# Designing an antibody against Rhizobium acylphosphatase

The target is acylphosphatase from Rhizobium: MTQRCERMVIDGALDSAALLPWVERHARKLGLEQTVCQADATRLILELTGPEELIDAMEIGCLLGPIDVWVDAIERSVKHG

The starting antibody Fv, with heavy and light chains each numbered sequentially: VH: QVQLQESGPGLVKPSETLSLTCSISGVSVSSIRWSWIRQSPGKGLEWIGYINRRETAYYNPSLKSRLTISVDTSKNQFSLKITSVTAADTAVYYCASTEHGNGIMRVYWGQGTPVTVSS VL: EIVLTQSPATLSVSPGGRASLSCRASQSVSALLSWYQQKPGQAPRLVIYGISIRATDISPRFSGSRSGTDFNLTISRMQSGDFAVYFCQQQSGHSVTFGQGTKLEIK

Predicted complex (target, then binder):
């Protein structure tokens, strides 16, 4: 039972209407709990809960993403509370 | 087919400003994130910085106070300036892009241009 | 600052053999870890990104893996074109660092 709660900050060109539905579907496919904390045209902040390996897979998924999304940077941090 | 070509002086005097330009063909300079990377003789690679589609630049913290990266859309170019150079800035300089998105990974590198800082 | 330390500095392998190159991060990094190949007089070429995803046209003989903060590049059935210098690279937020390189040479 190696559960992590992490904050993931995604910067880029994120103004695709398909992005948030894609994020929800991908997190569900991986079995991760997911909350959108902030979303605008250049920044998306997620809270993710689940195994670290699946959070890694979520990060890689966000890098490739849906059509018309381009990622500059992702920063992850462990959330303790 | 995307092509990148570095240009600029190969020799720069200490304390002066190093200025390099990367000319882009095959894609708009405004449509991709662009990077500068250097490789010192006998050393590995060192990231200098990148500039994104919104012309926001991010720099290596150890060099940041001396760096400017900018875009010239009319010439389809982006550029690097390093002020107050020393012998430690002698390197081969590459312009490049590595970018993730739209279901793909895009990777482009220039040929590299040697720059020597010497009196 | 995240430091990537590669080992060994030089690795000698016979053609047809197997190479394992190590990259250790000084602290926890994200999945944005890449491997580049560089031959003399050339710019680096992307081999692996996302820890283990092969770049376009990269042979399945190349594989990447992670254990904690240790990352490995494995090349099986070494061919003449595989002898080069290899660099690992990571991005955390908007900050990018490279390892110092491992020279993979013919034994």
């Amino acid at each position: 039972m190696t559960q992590r709660c992490e904050r993931m900050v995604i910067d880029g060109a994120l103004d695709s209407a398909a992005l948030l539905p894609w994020v929800e579907r991908h997190a569900r496919k991986l079995g991760l709990e997911q909350t959108v904390c902030q979303a605008d045209a250049t920044r998306l902040i997620l809270e993710l809960t689940g195994p670290e390996e699946l959070i890694d897979a979520m990060e890689i998924g966000c890098l490739l993403g849906p059509i018309d999304v381009w990622v500059d940077a992702i920063e992850r941090s462990v959330k303790h509370g | 087919q995307v092509q990148l070509q570095e240009s600029g002086p190969g020799l720069v005097k200490p304390s002066e400003t190093l200025s390099l330009t990367c000319s882009i063909s095959g894609v708009s300079v405004s449509s991709i994130r662009w990077s500068w990377i250097r490789q010192s003789p006998g050393k590995g690679l060192e990231w200098i910085g990148y500039i994104n589609r919104r012309e926001t630049a991010y720099y290596n913290p150890s060099l940041k106070s001396r760096l400017t990266i900018s875009v010239d859309t009319s010439k389809n170019q982006f550029s690097l300036k390093i002020t107050s150079v020393t012998a430690a800035d002698t390197a081969v300089y590459y312009c490049a892009s590595t970018e993730h998105g739209n279901g793909i990974m895009r990777v482009y590198w220039g040929q590299g241009t040697p720059v020597t800082v010497s009196s | 600052e995240i430091v990537l330390t590669q080992s060994p500095a030089t690795l000698s392998v016979s053609p047809g053999g197997r190479a394992s190159l190590s990259c250790r991060a000084s602290q926890s990094v994200s999945a944005l870890l890449s491997w580049y190949q560089q031959k003399p007089g050339q710019a680096p070429r992307l081999v692996i990104y996302g820890i283990s995803i092969r770049a376009t046209d990269i042979s399945p003989r190349f594989s990447g893996s992670r254990s904690g903060t240790d990352f490995n590049l494995t090349i099986s059935r070494m061919q003449s074109g595989d002898f080069a210098v290899y660099f690992c690279q990571q991005q955390s937020g908007h900050s990018v660092t490279f390892g110092q390189g491992t020279k993979l040479e013919i034994k």

Every structure and outcome here is a model's prediction, and none has been tested at the bench.

## The target's strands and L64

Round 1 swaps light H94Y in CDR-L3, where the histidine hydrogen-bonds to target D11 and rests against A73. Does the swap sacrifice predicted binding strength?

Result: No, predicted strength improves, and this design becomes the incumbent. Tyrosine keeps both contacts, while several heavy-chain contacts shift. Its longer ring may fit this strand surface better while still offering the aspartate a hydrogen bond.

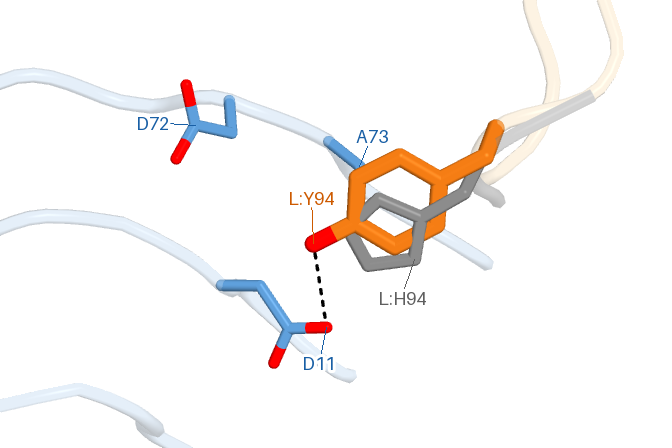
Light H94Y beside target D11, D72 and A73, with the old side chain gray, the new one orange and target residues blue. Here and below, any dashes link polar atoms that lie close in one sampled model; the text counts only contacts that most of the models share.

Round 2 tries heavy M105I in CDR-H3, where methionine lies against target L64. Would it hurt the binder's modelled grip?

Result: No, binding should hold steady, and the incumbent stays. The shorter isoleucine only grazes L64, suggesting that this contact contributes little.

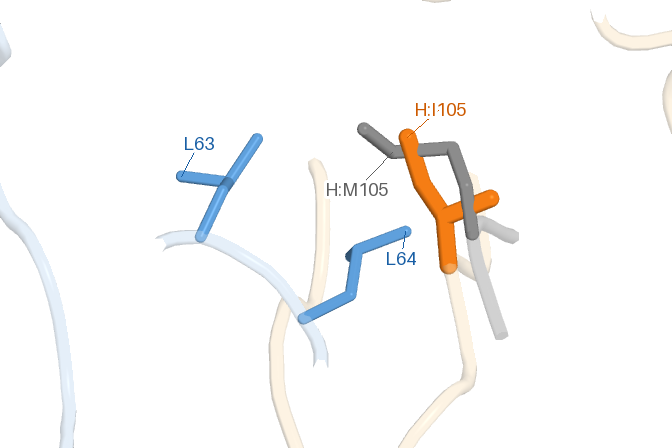
Heavy M105I near target L63 and L64.

## Along the target helix

Round 3 makes light A31T in CDR-L1. The alanine nestles against target D56, E59 and I60, and its backbone hydrogen-bonds to E59. What is the expected affinity change?

Result: A large predicted decrease, so alanine stays. Threonine keeps those contacts and even adds a hydrogen bond to E59, but heavy-chain contacts rearrange. A branched side chain may be too bulky this close to the helix.

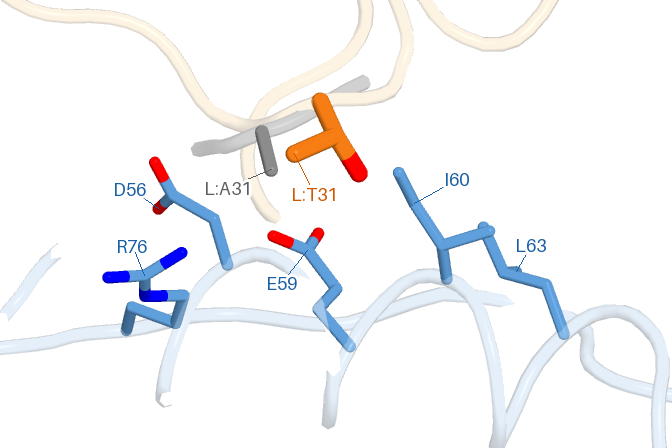
Light A31T with target D56, E59, I60, L63 and R76.

Round 4 pairs heavy Y58F in CDR-H2 with light Y49H in the framework. Heavy Y58 has no consistent target contact, while light Y49 leans on target L64. Is the pair likely to make the binder stickier?

Result: No, predicted binding is about unchanged, and neither swap is kept. Heavy F58 meets target D72, while light H49 largely lets go of L64. The effects could be small or could cancel.

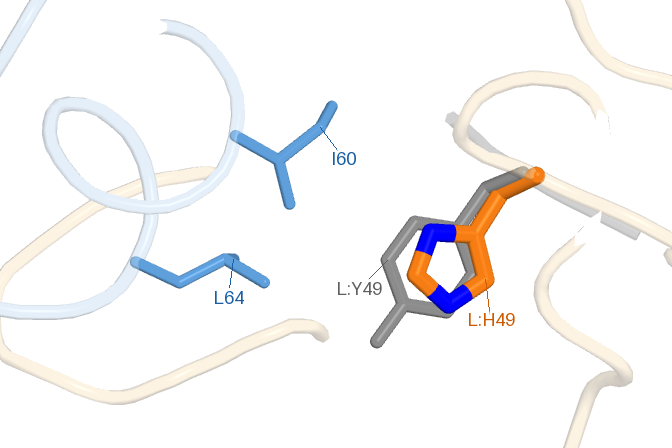
Light Y49H near target I60 and L64.

Round 5 combines heavy I104R in CDR-H3 with light Y49F. The isoleucine only brushes target L64, which the tyrosine contacts fully. Does this sacrifice computed binding strength?

Result: No, computed strength is preserved, and the incumbent stands. Heavy R104 remains peripheral, and light F49 keeps the L64 contact. The tyrosine's hydroxyl appears dispensable beside this hydrophobic residue.

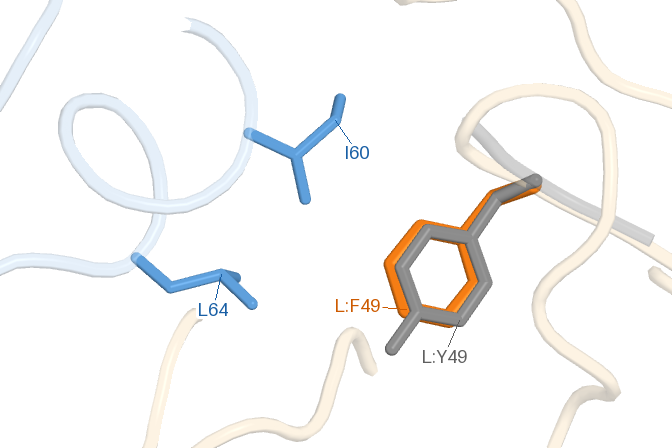
Light Y49F near target I60 and L64.

## The patch around target L63 and L64

Round 6 makes heavy H100R in CDR-H3 and light L32I in CDR-L1. Both old residues touch target L63, and the histidine also meets W70 and hydrogen-bonds to the V71 backbone. Would the pair hurt the predicted grip?

Result: No, it should improve it, and both swaps enter the incumbent. Heavy R100 keeps L63 and the V71 bond, trading W70 for L64. Light I32 reaches I74 as well as L63. Arginine's long stem can cover leucines while its tip donates hydrogen bonds, but either swap could supply the gain.

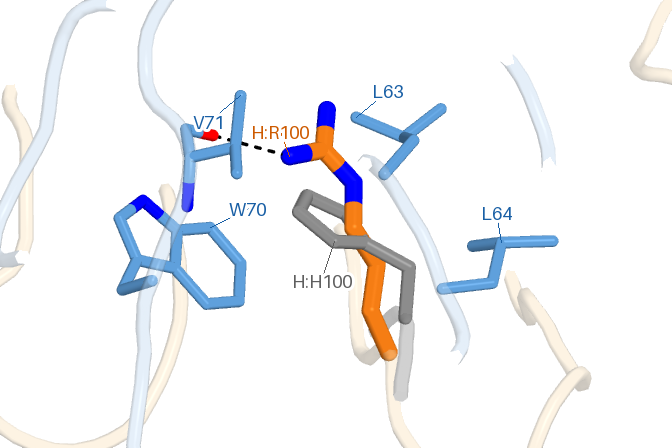
Heavy H100R with target L63, L64, W70 and V71.

Round 7 tries heavy G103P in CDR-H3, where glycine forms a backbone-to-backbone hydrogen bond with target L64. How is affinity expected to change?

Result: A predicted decrease, so glycine remains. Proline hardly reaches L64, and neighboring heavy N102 also loses its backbone bond to that residue. Proline's rigid ring probably forces the loop into a less suitable shape.

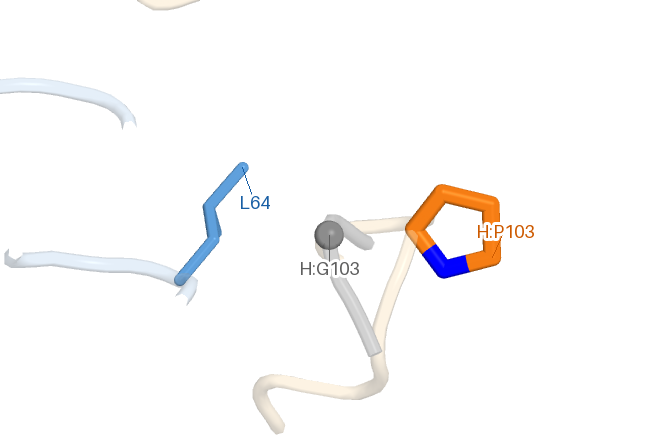
Heavy G103P beside target L64.

Round 8 brings light Y49W and, in CDR-L2, light I51A. The tyrosine touches target L64 and the isoleucine touches D56. Is the binder likely to get stickier?

Result: No, it is predicted to be less sticky, and both swaps are dropped. Tryptophan spreads over I60, L63 and L64, but heavy R100 loses L64 and light A51 falls short of the target. Crowding by the big ring or loss of the D56 contact could be responsible.

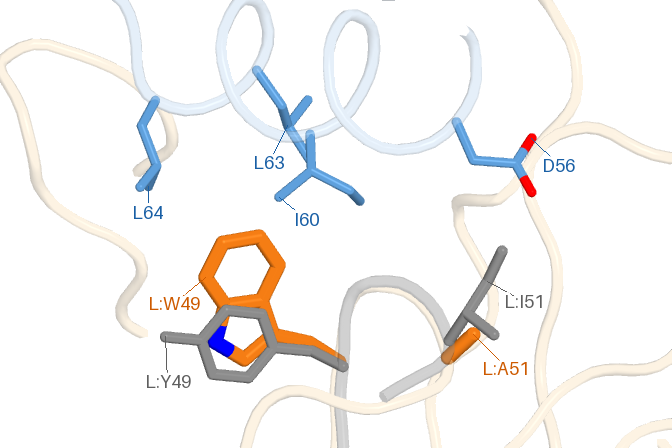
Light Y49W and I51A with target D56, I60, L63 and L64.

## The CDR3 loops and CDR-L1

Round 9 combines light G50A in CDR-L2 with light Y94F. The glycine skims target I60, while the tyrosine lies against D11 and A73 and hydrogen-bonds to D11. Is modelled binding strength sacrificed?

Result: Yes, modelled strength falls, and the incumbent holds. Alanine settles against I60. Phenylalanine touches D11, D72 and A73 but cannot make the hydrogen bond. The missing hydroxyl is a plausible cause, though the new methyl group could also crowd the helix.

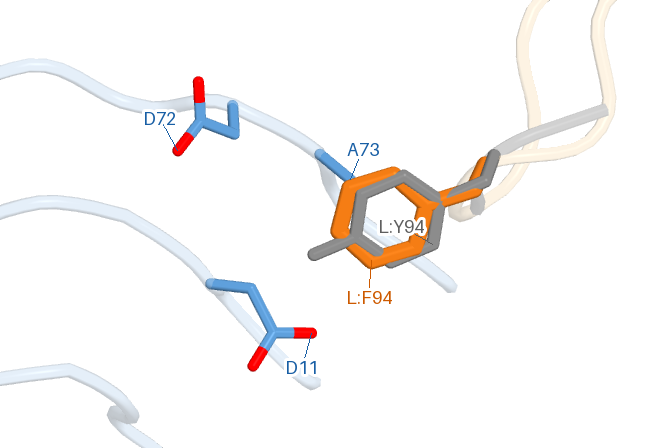
Light Y94F with target D11, D72 and A73.

Round 10 makes heavy G103Y and, in CDR-L3, light G93K. Both glycines form backbone hydrogen bonds, the heavy one with target L64 and the light one with I74. Would these swaps hurt the computed grip?

Result: Yes, predicted binding weakens sharply, and neither is kept. Tyrosine retains the L64 bond, reaches G61 and G65, and hydrogen-bonds to H26. Lysine gains a salt bridge to E75 but loses the I74 bond, and several other light-chain contacts disappear. Lost backbone pairing or added bulk may outweigh the new contacts.

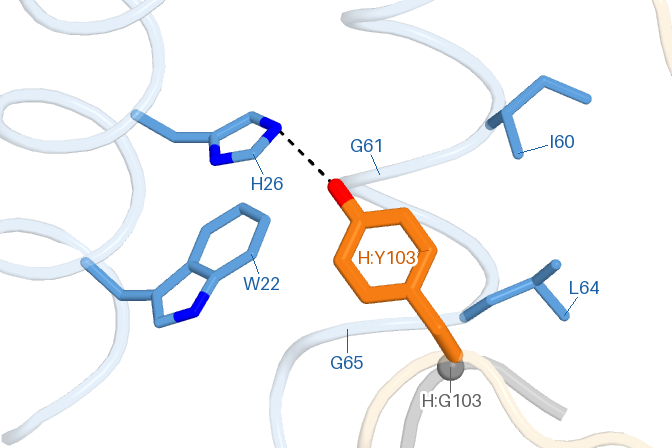
Heavy G103Y with target W22, H26, I60, G61, L64 and G65.

Round 11 swaps light S30G and light L33F, both in CDR-L1. The serine hydrogen-bonds to target E59, and the leucine has no regular target contact. What affinity change is expected?

Result: A predicted increase, and the pair joins the incumbent. Glycine only grazes E59 and R76, and phenylalanine stays off the target. Light I32 now reaches E59, while heavy N102 and G103 lose their backbone bonds to L64. The contacts don't readily explain the gain, though either swap might reseat the loop.

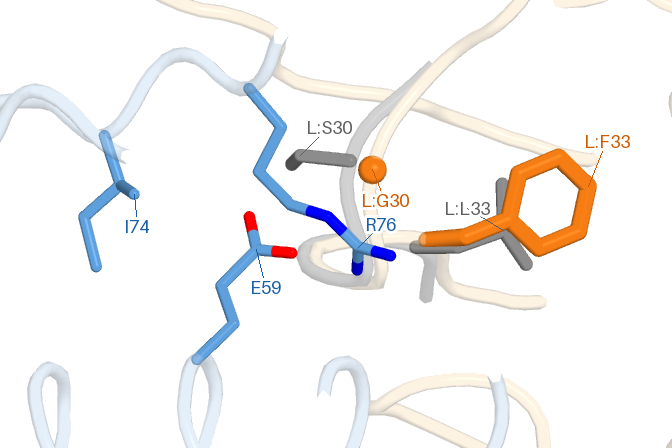
Light S30G and L33F with target E59, I74 and R76.

## The rim of the interface

Round 12 pairs heavy G103S with light S92L in CDR-L3. The glycine now just brushes target L64, and the serine skims I74 and E75. Is a stickier binder likely?

Result: No, predicted binding is much the same, so the incumbent stays. Heavy S103 restores the backbone bond to L64, and light L92 lies against E75 and R76. A leucine may gain little between charged side chains.

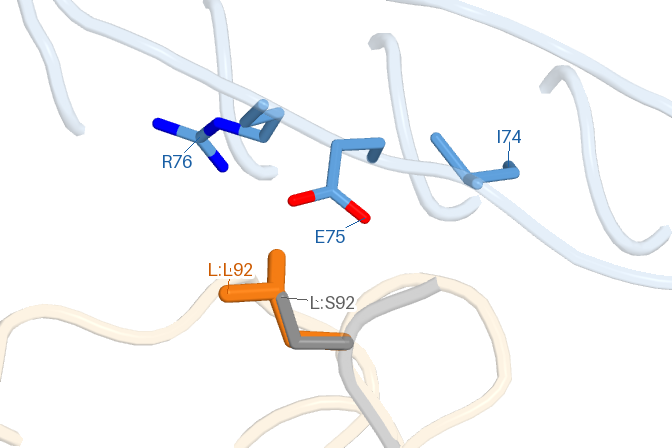
Light S92L with target I74, E75 and R76.

Round 13 tries heavy G103D with light S28P in CDR-L1. The glycine is at the fringe of target L64, and the serine makes no lasting contact. Does this cost predicted strength?

Result: No, predicted strength is preserved, with no change of incumbent. Aspartate only skirts L64 and G65, and proline stays clear of the target. Both probably sit too far out to matter much.

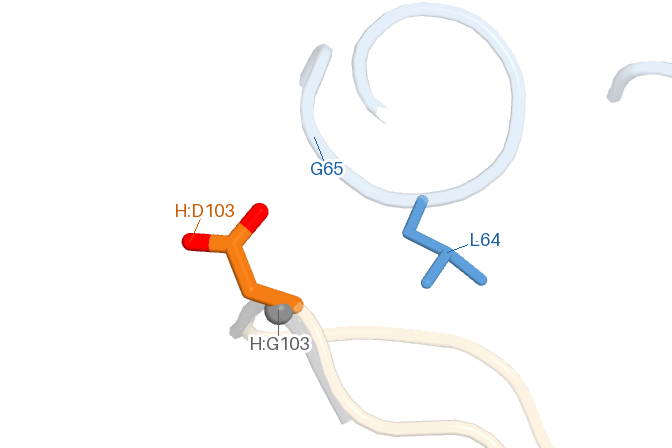
Heavy G103D near target L64 and G65.

Round 14 combines heavy G103S with light I51R. The glycine grazes target L64, and the isoleucine rests on D56. Would the modelled grip suffer?

Result: Yes, binding is expected to weaken, and both swaps are discarded. Serine makes little contact with L64. Arginine forms a salt bridge with D56 but also approaches the positively charged target R76. Since heavy G103S was tolerated in round 12, suspicion falls on the arginine, whose charge or length may fit poorly.

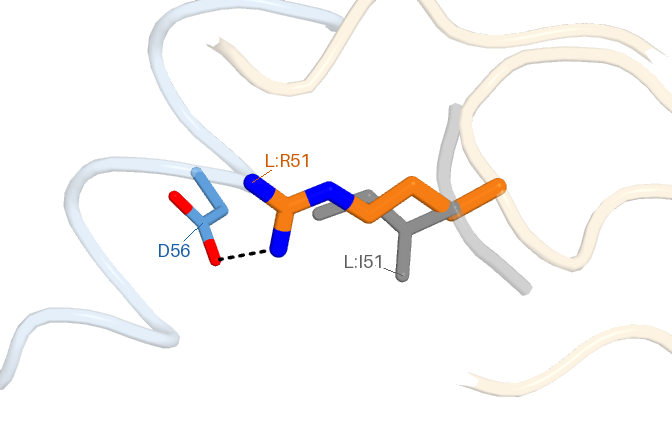
Light I51R beside target D56.

## The helix face and the strand edge

Round 15 makes light A31P and, in CDR-L2, light I53T. The alanine sits against target D56, E59 and I60 with its backbone bonded to E59, while the isoleucine brushes I60. What is the expected effect on affinity?

Result: A predicted decrease, so the incumbent remains. Proline touches the same residues but has no amide hydrogen to offer E59. Threonine loses touch with the target, and light R66 loses its salt bridge to target E52. This fits a need for alanine at light 31, although the swap is not isolated.

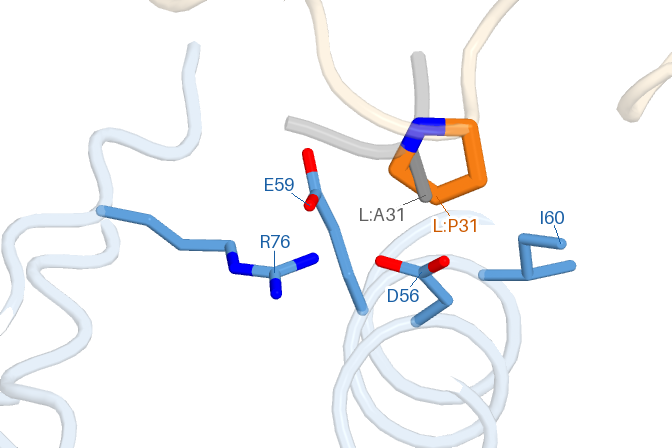
Light A31P with target D56, E59, I60 and R76.

Round 16 pairs heavy N52T in CDR-H2 with heavy G103L. The asparagine touches and hydrogen-bonds to target D72, and the glycine skims L64. Is the binder likely to become stickier?

Result: No, predicted binding stays about level, and neither swap is adopted. Threonine preserves the D72 interactions, suggesting that another small polar residue can do the job. Leucine meets L64 and G65, but heavy R100 loses L63, perhaps offsetting any benefit.

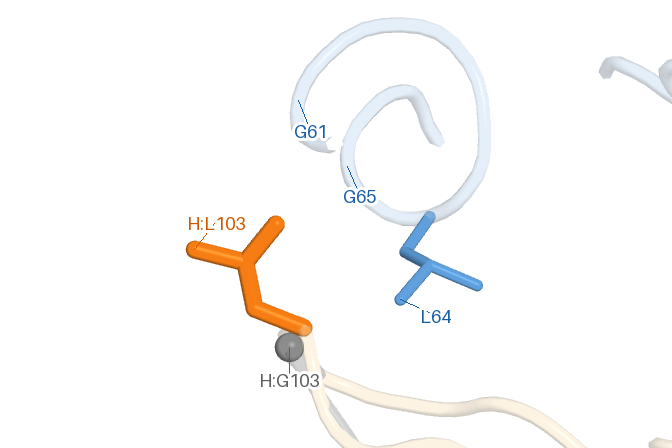
Heavy G103L with target G61, L64 and G65.

Round 17 restores two starting residues with light G30S and light Y94H. The glycine grazes target E59 and R76, while the tyrosine covers D11 and A73 and hydrogen-bonds to D11. Is computed strength sacrificed?

Result: Yes, computed strength drops, and the incumbent stays. Serine regains its bond to E59, but histidine keeps only A73, losing D11. This agrees with the preference for tyrosine in round 1, though the serine may contribute.

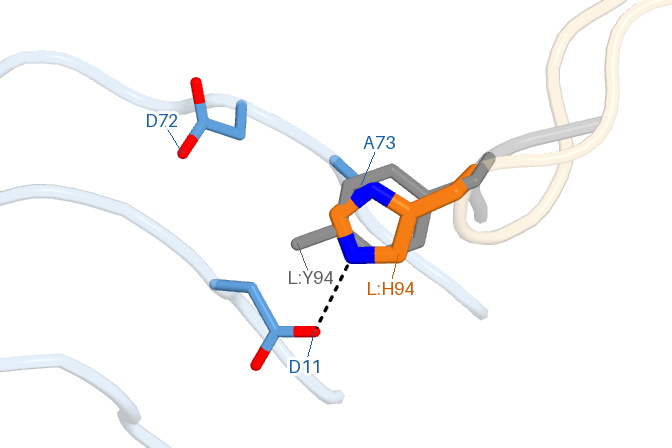
Light Y94H with target D11, D72 and A73.

## What this target wants

The best design comes from round 11 and carries heavy H100R with light S30G, L32I, L33F and H94Y. It is predicted to bind far better than the start, with a confidently modelled interface.

Its sequence: VH: QVQLQESGPGLVKPSETLSLTCSISGVSVSSIRWSWIRQSPGKGLEWIGYINRRETAYYNPSLKSRLTISVDTSKNQFSLKITSVTAADTAVYYCASTERGNGIMRVYWGQGTPVTVSS VL: EIVLTQSPATLSVSPGGRASLSCRASQSVGAIFSWYQQKPGQAPRLVIYGISIRATDISPRFSGSRSGTDFNLTISRMQSGDFAVYFCQQQSGYSVTFGQGTKLEIK

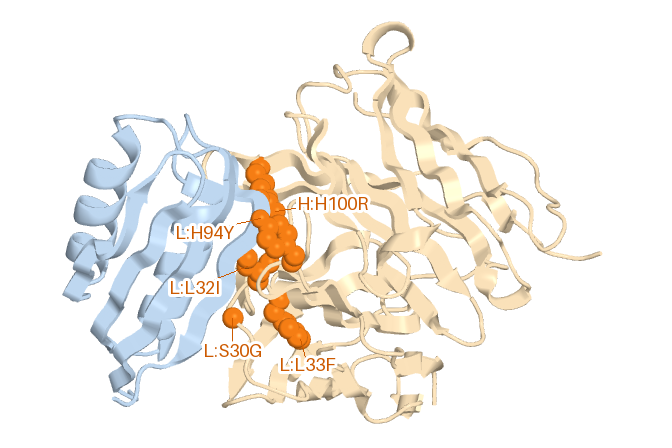
The final complex, with the target pale blue, the binder pale orange and side chains that differ from the start as orange spheres.

Along the target's strands, the predictions favor hydrogen-bonding partners. Tyrosine at light 94 serves D11 and A73, and light G93 pairs with the I74 backbone. Heavy R33, Y50, N52 and Y58 and light Q91 converge on target D72, while heavy R33 and R53 lie against W70.

On the helix, they favor a small alanine at light 31 and moderate hydrophobic cover. Light I32 and the stem of heavy R100 cover target L63, light Y49 or a phenylalanine meets L64, and light I51 rests on D56. Light R66 supplies salt bridges to target E52 and D56. Light G30 and F33 are favored as a pair, for unclear reasons.

The predictions argue against threonine at light 31 and proline at heavy 103, although the latter position tolerates several other residues. Paired swaps also cast doubt on proline at light 31, tryptophan at light 49, alanine or arginine at light 51, phenylalanine at light 94, and the combination of heavy Y103 with light K93. Extra contacts often accompany weaker predicted binding here, so a new hydrogen bond or salt bridge is not enough reason to keep a swap.